Researcher: The target is a bacterial DUF192 domain-containing protein: MVLEPEGAPPVEVRVEVADTPAARQRGLMFRRHMPRDAGMLFIFPRAEPRSFWMRNTFLALDILFIGADRRVVGVVEHASPLTDDSRAVEADSQYVLEVHAGFARTHSLSTGTPVRFTGLPEE

The starting antibody Fv, numbered sequentially along each chain, is: VH: QVQLKESGPGLVAPSQSLSITCTVSGFSLTDYAVNWIRQPPGKGLEWLGMIFNPELISYNSALKSRLSITKDNSKSQVFLKMNSLQTDDTARYYCARLRGASVADYDFAYWGQGTLVTVSA VL: DIQMTQTTSSLSASLGDRVTISCRASHDIIKFLNWYQQKPDGTLKLLIYYASRLHSGVPSRFSGSGSGTDYSLTISNLEQEDVATYFCQQGFGPTVTFGGGTKLEIK

In silico complex, binder last:
Amino acid sequence: MVLEPEGAPPVEVRVEVADTPAARQRGLMFRRHMPRDAGMLFIFPRAEPRSFWMRNTFLALDILFIGADRRVVGVVEHASPLTDDSRAVEADSQYVLEVHAGFARTHSLSTGTPVRFTGLPEE
Amino acid sequence: QVQLKESGPGLVAPSQSLSITCTVSGFSLTDYAVNWIRQPPGKGLEWLGMIFNPELISYNSALKSRLSITKDNSKSQVFLKMNSLQTDDTARYYCARLRGASVADYDFAYWGQGTLVTVSA
Amino acid sequence: DIQMTQTTSSLSASLGDRVTISCRASHDIIKFLNWYQQKPDGTLKLLIYYASRLHSGVPSRFSGSGSGTDYSLTISNLEQEDVATYFCQQGFGPTVTFGGGTKLEIK
């Protein structure tokens, strides 16, 4: 997938897709390593308010909430490993991107950033 | 036609264990979490916990030491066990499912009718 | 745990009235607040989710509002079938808590 921040170069992320209830619930749990340009894209049937946790998650992550219009609607930076505290934004999301902590700041990814899905079905 | 139905013992002696079964239809337990809620007579609702899979179970912190939630996906059944029953555990016990396939949004759109459990000597 | 408070335990109103039921959270729950109706026979139904969104099949005379820690349920044009106990509930997590309930009666 590609994120297109204003005033910064486009960012390509290689994503593992979680588009089933079981895959979304497992997420990145128990993962010890992930390439710096990789992440997990959560795909939901519709845009809704969502919360995320770091249960059983060893990697420190940034969480990007993405609306049905394929624009970032919120970013939670540096979610700490192994924490159950809810992370949410006050906006509906249909997609959520998990990447390494610090990724959003490094690449100037913020609310309003357009997103393109490459190599995914057109649904 | 999402349906949930609780089945329990009715009457249990103090200090014994409670076992209740929630039998579901119209959805798969591999896709949806099931939650347990109880209501003492004339009182409010108390969430007991939920299960999605063995790695994703949550319990009410005040009751955690006495609760066990398990399931059998192939039988479409979820099981609640509570140990060391006391008379104030007398309640109607409900199982419920969320509106969507999330485990964290806790908006219970589907409820069983509940089963009354009386803890009495 | 997040405490949920419904300070009014019972309300009495007339058919056709507008009633408002209040709910307060001990912490900001950022609109993760649901409303339930419990009929006298014990049947529970979801009315409102995410503070203000009407659940499928619920009459439009029910509405919800609020943010932060303060939320309310409004029933306009009260009908006999609205005799019930109404519970608020936070779904922010990581655990679930309910308000104490507000029993609505028709005078």
């Amino acid at each position: 997938m590609v994120l297109e921040p204003e005033g910064a170069p486009p960012v390509e992320v290689r994503v593992e897709v979680a588009d089933t209830p079981a895959a979304r619930q497992r997420g990145l749990m128990f993962r010890r390593h992930m390439p710096r340009d990789a992440g997990m894209l959560f795909i939901f049937p519709r845009a809704e308010p969502r919360s995320f946790w770091m249960r059983n998650t060893f990697l420190a992550l940034d969480i990007l909430f993405i609306g049905a219009d394929r624009r970032v609607v919120g970013v939670v930076e540096h979610a700490s490993p192994l924490t159950d505290d809810s992370r949410a934004v006050e906006a509906d999301s249909q997609y959520v991107l998990e990447v390494h902590a610090g990724f959003a700041r490094t690449h100037s990814l913020s609310t309003g950033t357009p997103v393109r899905f490459t190599g995914l079905p057109e649904e | 036609q999402v349906q949930l139905k609780e089945s329990g013992p009715g009457l249990v002696a103090p200090s014994q264990s409670l076992s209740i079964t929630c039998t579901v239809s119209g959805f798969s337990l591999t896709d949806y979490a099931v939650n347990w809620i109880r209501q003492p007579p004339g009182k409010g609702l108390e969430w007991l916990g939920m299960i999605f899979n063995p790695e994703l179970i949550s319990y009410n912190s005040a009751l955690k030491s006495r609760l066990s939630i398990t399931k059998d996906n192939s039988k479409s059944q979820v099981f609640l066990k509570m140990n060391s029953l006391q008379t104030d555990d007398t309640a109607r016990y409900y199982c419920a499912r969320l509106r969507g396939a999330s485990v964290a949004d806790y908006d219970f759109a589907y409820w069983g009718q509940g089963t009354l459990v009386t803890v009495s000597a | 745990d997040i405490q949920m408070t419904q300070t009014t335990s019972s309300l009495s109103a007339s058919l056709g009235d507008r009633v408002t039921i209040s709910c307060r959270a001990s912490h900001d729950i950022i609109k993760f607040l649901n409303w339930y109706q419990q009929k006298p026979d014990g049947t529970l139904k979801l009315l409102i989710y995410y503070a203000s969104r009407l659940h499928s099949g619920v009459p439009s005379r029910f509405s919800g509002s609020g943010s932060g820690t303060d939320y309310s349920l409004t029933i306009s044009n009260l009908e006999q079938e609205d005799v019930a106990t109404y519970f608020c509930q936070q779904g922010f997590g990581p655990t679930v808590t309910f308000g104490g309930g507000t029993k609505l009666e028709i005078k």

Modeller: All structures and binding outcomes here are computed predictions, not measurements.

Researcher: The first step is H: alanine 104 to arginine, with H: and L: marking the antibody's heavy and light chains and target residues unprefixed. Does binding go up, down or stay flat?

Modeller: Up, by prediction. In CDR-H3, H:Ala104 only grazes Ser51. Arginine lies against Trp53 and hydrogen-bonds to Ser86, so its length and polar tip probably help. This becomes the running best.

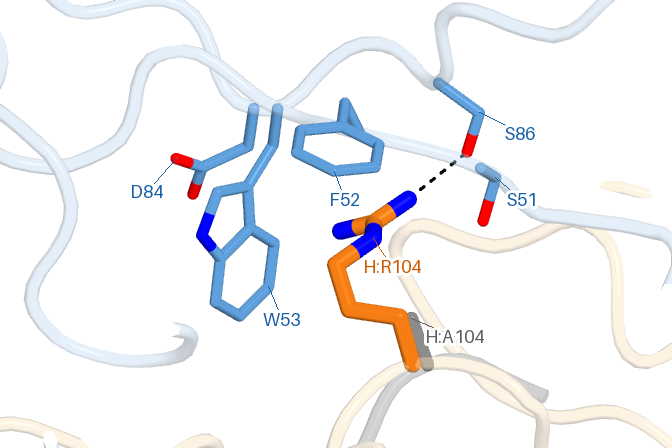
H: alanine 104 to arginine near Ser51, Trp53 and Ser86, with the old side chain gray, the new one orange and target residues blue. These views use one predicted model apiece and draw its polar contacts as dashes; a bond that most other predictions lack is treated as absent in the text.

Researcher: Are H: leucine 56 to isoleucine and L: proline 94 to arginine worth making together?

Modeller: Probably, yes; a gain is predicted. In CDR-H2, H:Ile56 keeps Gln25 and Trp53 but trades Arg55 for the hydrophobic Met29. In CDR-L3, L:Arg94 keeps proline's contact with Asp84 and adds a salt bridge to Asp85. Either could explain the gain, and both are carried forward.

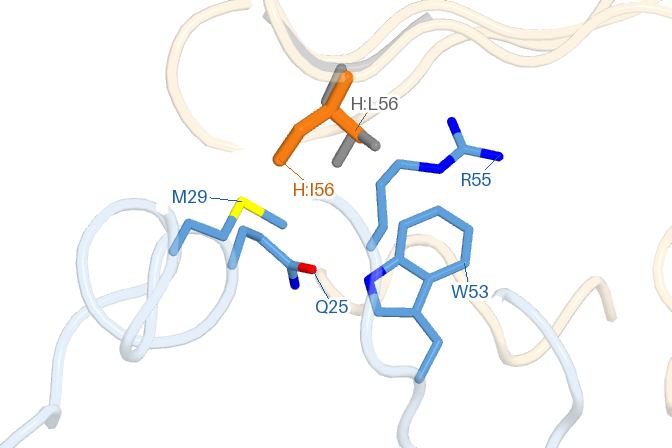
H: leucine 56 to isoleucine near Gln25, Met29, Trp53 and Arg55.

Researcher: Is binding lower or higher after H: glutamate 55 to aspartate?

Modeller: Neither; it is predicted to be essentially the same. The shorter acid still pairs with Arg26, rests against Phe30 and makes a backbone hydrogen bond with Asn56, so either length seems to fit. H:Glu55 stays.

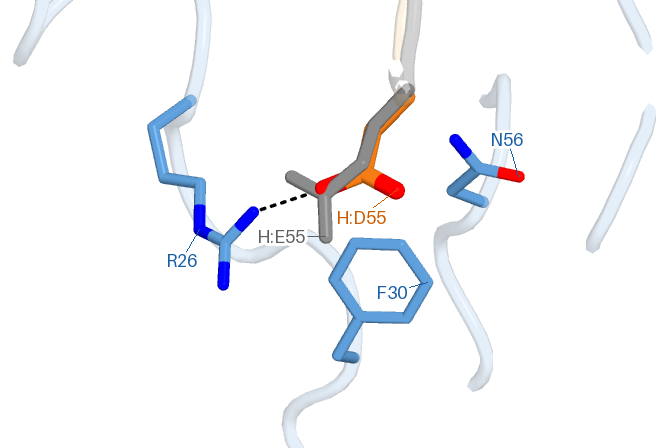
H: glutamate 55 to aspartate near Arg26, Phe30 and Asn56.

Researcher: Stronger or weaker with H: serine 58 to tyrosine?

Modeller: Much weaker, in the prediction. Tyrosine gives up serine's hydrogen bond to Arg55 and leans on Trp53 and Arg55. Despite new contacts elsewhere, H:Ile56 leaves Trp53, H:Ile57 loses its backbone bond to Arg55, and H:Arg104 loses its bond to Ser86. The ring probably crowds its neighbours, and serine stays.

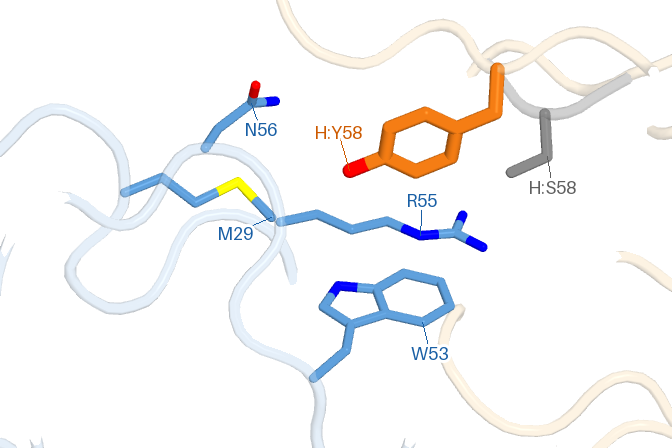
H: serine 58 to tyrosine near Trp53 and Arg55.

Researcher: Do L: arginine 53 to glutamate and L: arginine 94 to tyrosine improve binding?

Modeller: No, predicted binding is far worse. In the running best, L:Arg53 in CDR-L2 touches Pro49 and pairs with Asp92, while L:Arg94 pairs with Asp85. The variant cannot be placed reliably on the target, so its contacts are unknown. Removing positive charges that face acids is a plausible cause, though neither mutation is isolated. Both arginines stay.

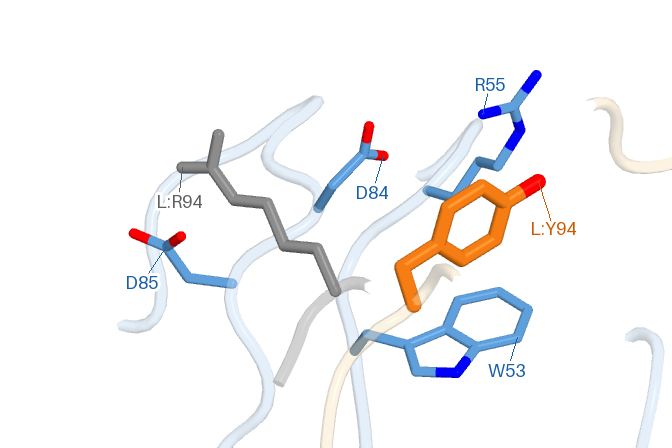
L: arginine 94 to tyrosine near Asp84 and Asp85.

Researcher: Would H: phenylalanine 52 to histidine with L: phenylalanine 92 to leucine outcompete the running best?

Modeller: No, it is expected to lose. H:Phe52 sits against Ala22 and Gln25 on a target helix, whereas histidine hardly reaches Gln25. H:Asp31 and H:Ala101 also slip off Pro21. L:Leu92 keeps the packing and backbone hydrogen bond with Ser86. That points toward a loosened hold on the helix, but either mutation could contribute. Neither is kept.

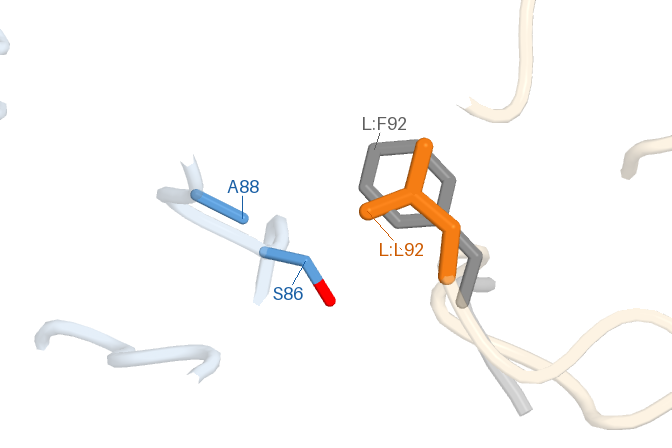
L: phenylalanine 92 to leucine near Ser86 and Ala88.

Researcher: Up, down or flat for H: arginine 104 to lysine?

Modeller: Flat, as modelled. Lysine retains the Trp53 contact and Ser86 hydrogen bond, and also packs against Ser51, Phe52 and Ser86. Either long, basic side chain seems to serve, and arginine remains.

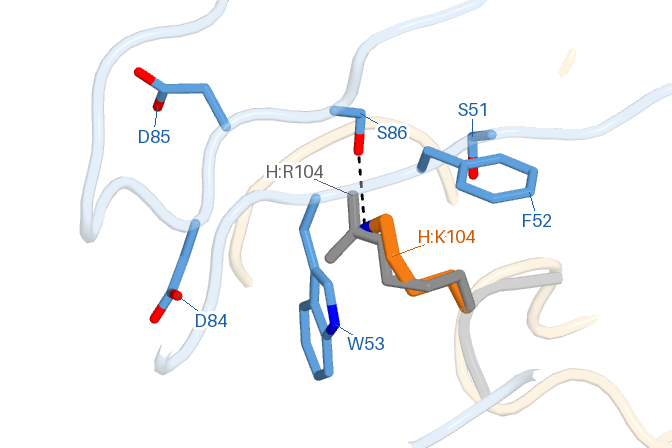
H: arginine 104 to lysine near Ser51, Phe52, Trp53 and Ser86.

Researcher: Is L: phenylalanine 92 to valine worth making?

Modeller: Probably not; binding is predicted to fall sharply. Valine keeps both the packing and the backbone hydrogen bond with Ser86, so the contacts do not explain the drop. A short, branched side chain might support CDR-L3 poorly. Phenylalanine stays.

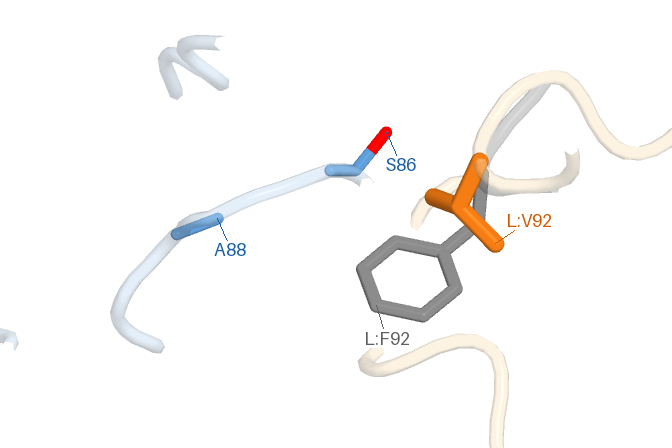
L: phenylalanine 92 to valine near Ser86 and Ala88.

Researcher: Is binding lower or higher after H: phenylalanine 52 to leucine plus L: glycine 93 to phenylalanine?

Modeller: Lower, by prediction. H:Leu52 holds Gln25 but loses Ala22, while L:Phe93, like glycine, only brushes Ser86. H:Asp31 trades Pro21 for a backbone bond with Gln25, and H:Ile56 and H:Val103 come away from Gln25. The helix may prefer a broad hydrophobic ring, though losing glycine's flexibility could also matter. Both mutations are dropped.

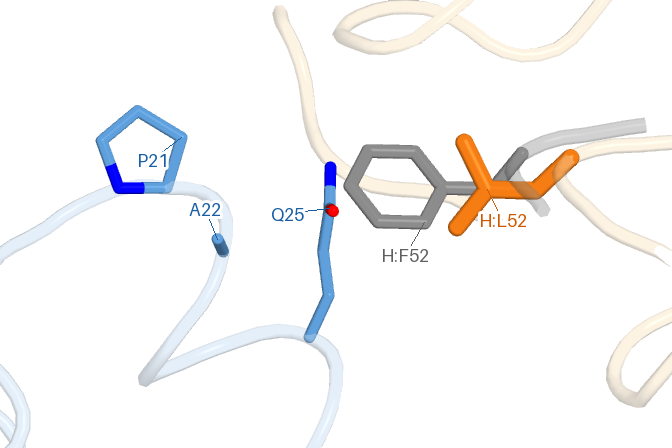
H: phenylalanine 52 to leucine near Pro21, Ala22 and Gln25.

Researcher: Stronger or weaker with L: tyrosine 50 to arginine?

Modeller: Far weaker, as computed. Arginine still touches Pro49 and adds a hydrogen bond to the Glu90 backbone. L:Ile30 gains Val89, but H:Asp31 loses Pro21. Aromatic rings stack well on proline, and the new bond probably cannot replace that fit. Tyrosine stays.

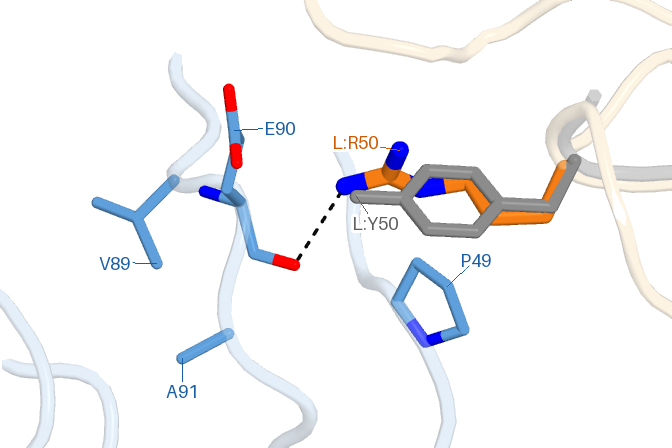
L: tyrosine 50 to arginine near Pro49, Val89 and Glu90.

Researcher: Does L: isoleucine 30 to valine improve binding?

Modeller: No, predicted binding stays about the same. The smaller CDR-L1 side chain keeps Glu90 and lets go of Ala88, suggesting that contact contributes little. The running best is unchanged.

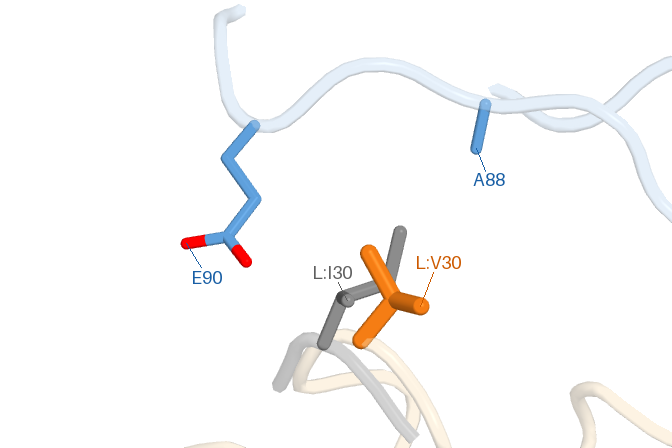
L: isoleucine 30 to valine near Ala88 and Glu90.

Researcher: Would H: serine 102 to tryptophan outcompete the running best?

Modeller: Yes, it is expected to. Serine scarcely meets Gln25. Tryptophan nestles against Arg24, Gln25, Phe44 and Phe52 and hydrogen-bonds to the Ser51 backbone, while H:Arg104 gains its own bond to Ser51. The indole appears to fill a partly aromatic hollow that serine leaves empty. This is the new running best.

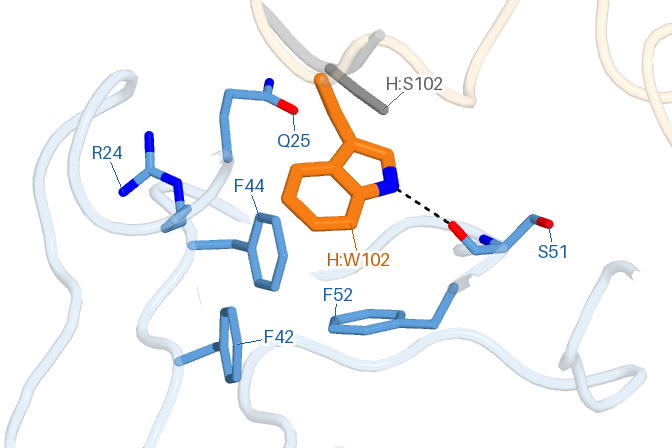
H: serine 102 to tryptophan near Arg24, Gln25, Phe44, Ser51 and Phe52.

Researcher: Up, down or flat for H: alanine 101 to serine with L: isoleucine 30 to valine?

Modeller: Flat, in the prediction. H:Ser101 keeps alanine's Pro21 contact and backbone bond with Gln25, so the hydroxyl seems to add nothing. L:Val30 again gives up Ala88. Neither is carried forward.

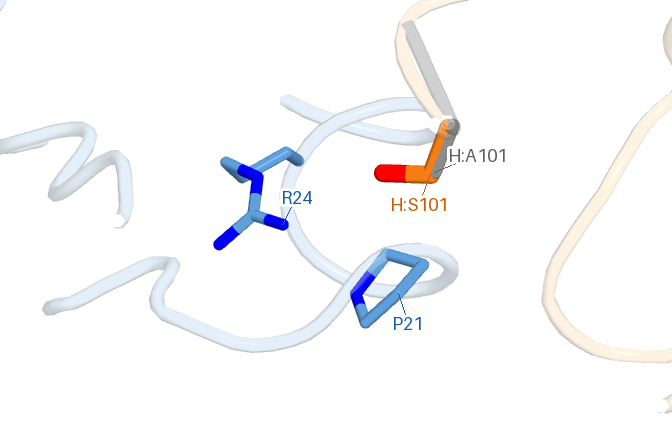
H: alanine 101 to serine near Pro21 and Arg24.

Researcher: Are H: aspartate 31 to leucine and H: serine 58 to threonine worth making?

Modeller: Not for binding; no change is expected. In CDR-H1, H:Leu31 meets Pro21 as aspartate does. H:Thr58, unlike tyrosine, preserves the hydrogen bond to Arg55, consistent with a preference for a small hydroxyl side chain. H:Val103 trades Trp53 for a backbone bond with Gln25, and H:Phe52 loses Ala22. The running best stands.

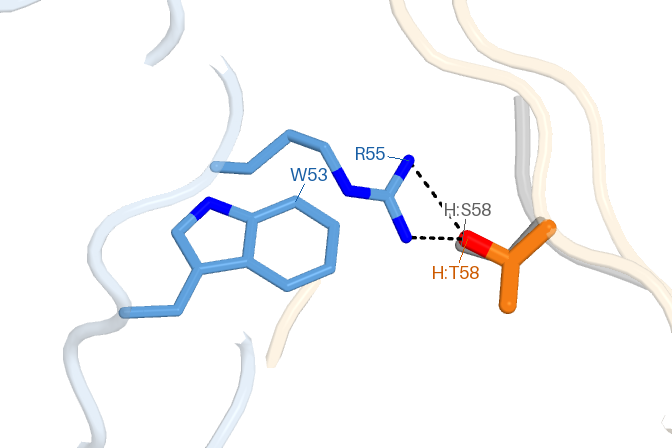
H: serine 58 to threonine near Trp53 and Arg55.

Researcher: Is binding lower or higher after L: phenylalanine 92 to tyrosine?

Modeller: Neither; the predictions are about level. Tyrosine still lies against Ser86 but loses the backbone hydrogen bond. Since valine keeps that bond and fares far worse, side-chain size or shape probably matters more. Phenylalanine remains.

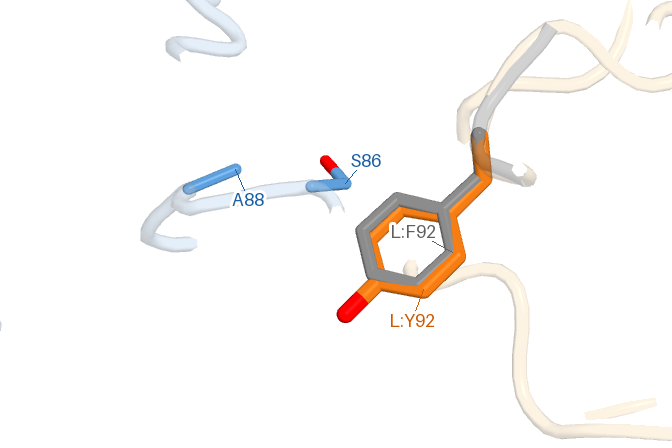
L: phenylalanine 92 to tyrosine near Ser86 and Ala88.

Researcher: Stronger or weaker with H: tyrosine 106 to isoleucine?

Modeller: Neither; about equal, as modelled. This CDR-H3 position has no lasting target contact with either side chain. H:Asp105 gains a salt bridge to Arg50, while H:Phe52 loses Ala22 and H:Arg104 loses its Ser51 bond, changes that may offset each other. Tyrosine stays.

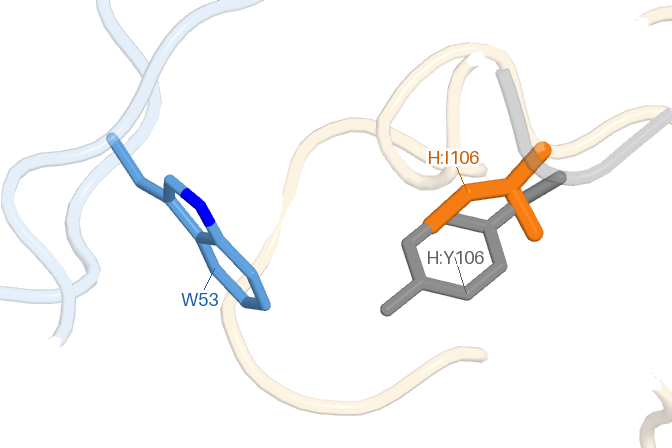
H: tyrosine 106 to isoleucine, shown with Trp53.

Researcher: Which design is best overall?

Modeller: The one combining H:Ile56, H:Trp102, H:Arg104 and L:Arg94. It is predicted to bind far better than the start, with a confidently modelled interface.

Its sequence is: VH: QVQLKESGPGLVAPSQSLSITCTVSGFSLTDYAVNWIRQPPGKGLEWLGMIFNPEIISYNSALKSRLSITKDNSKSQVFLKMNSLQTDDTARYYCARLRGAWVRDYDFAYWGQGTLVTVSA VL: DIQMTQTTSSLSASLGDRVTISCRASHDIIKFLNWYQQKPDGTLKLLIYYASRLHSGVPSRFSGSGSGTDYSLTISNLEQEDVATYFCQQGFGRTVTFGGGTKLEIK

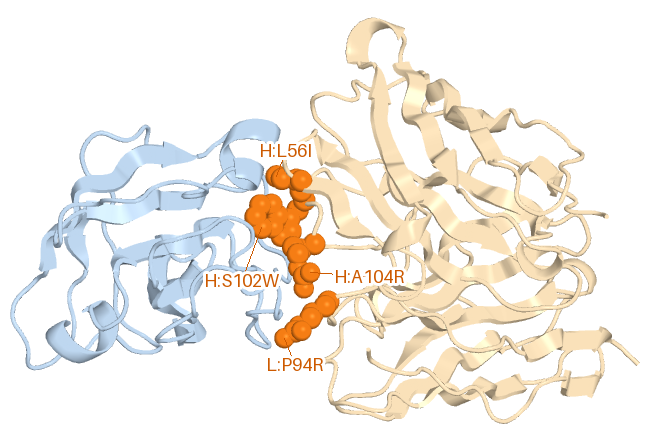
The final complex, with the target pale blue, the binder pale orange and side chains that differ from the start as orange spheres.

Researcher: What does this target want from a binder?

Modeller: The predictions favor tryptophan at H:102, between the target helix and Phe44 and Phe52, and a long, basic side chain at H:104, reaching Trp53 and Ser86. They also favor rings at L:50 against Pro49, at L:92 beside Ser86 and probably at H:52 against the helix. H:56 suits a hydrophobic branch near Met29, and H:58 a small hydroxyl side chain facing Arg55.

Opposite charges meet in the best model: L:Arg53 with Asp92, L:Arg94 with Asp85, and H:Glu55 with Arg26, where aspartate also serves. The support for H:Phe52, H:Ile56 and those two arginines comes only from paired mutations.

L:30, H:31, H:101 and H:106 appear to tolerate the substitutions tried. The predictions argue against a bulky ring at H:58, valine at L:92, arginine at L:50, and removing the positive charges at L:53 and L:94 together.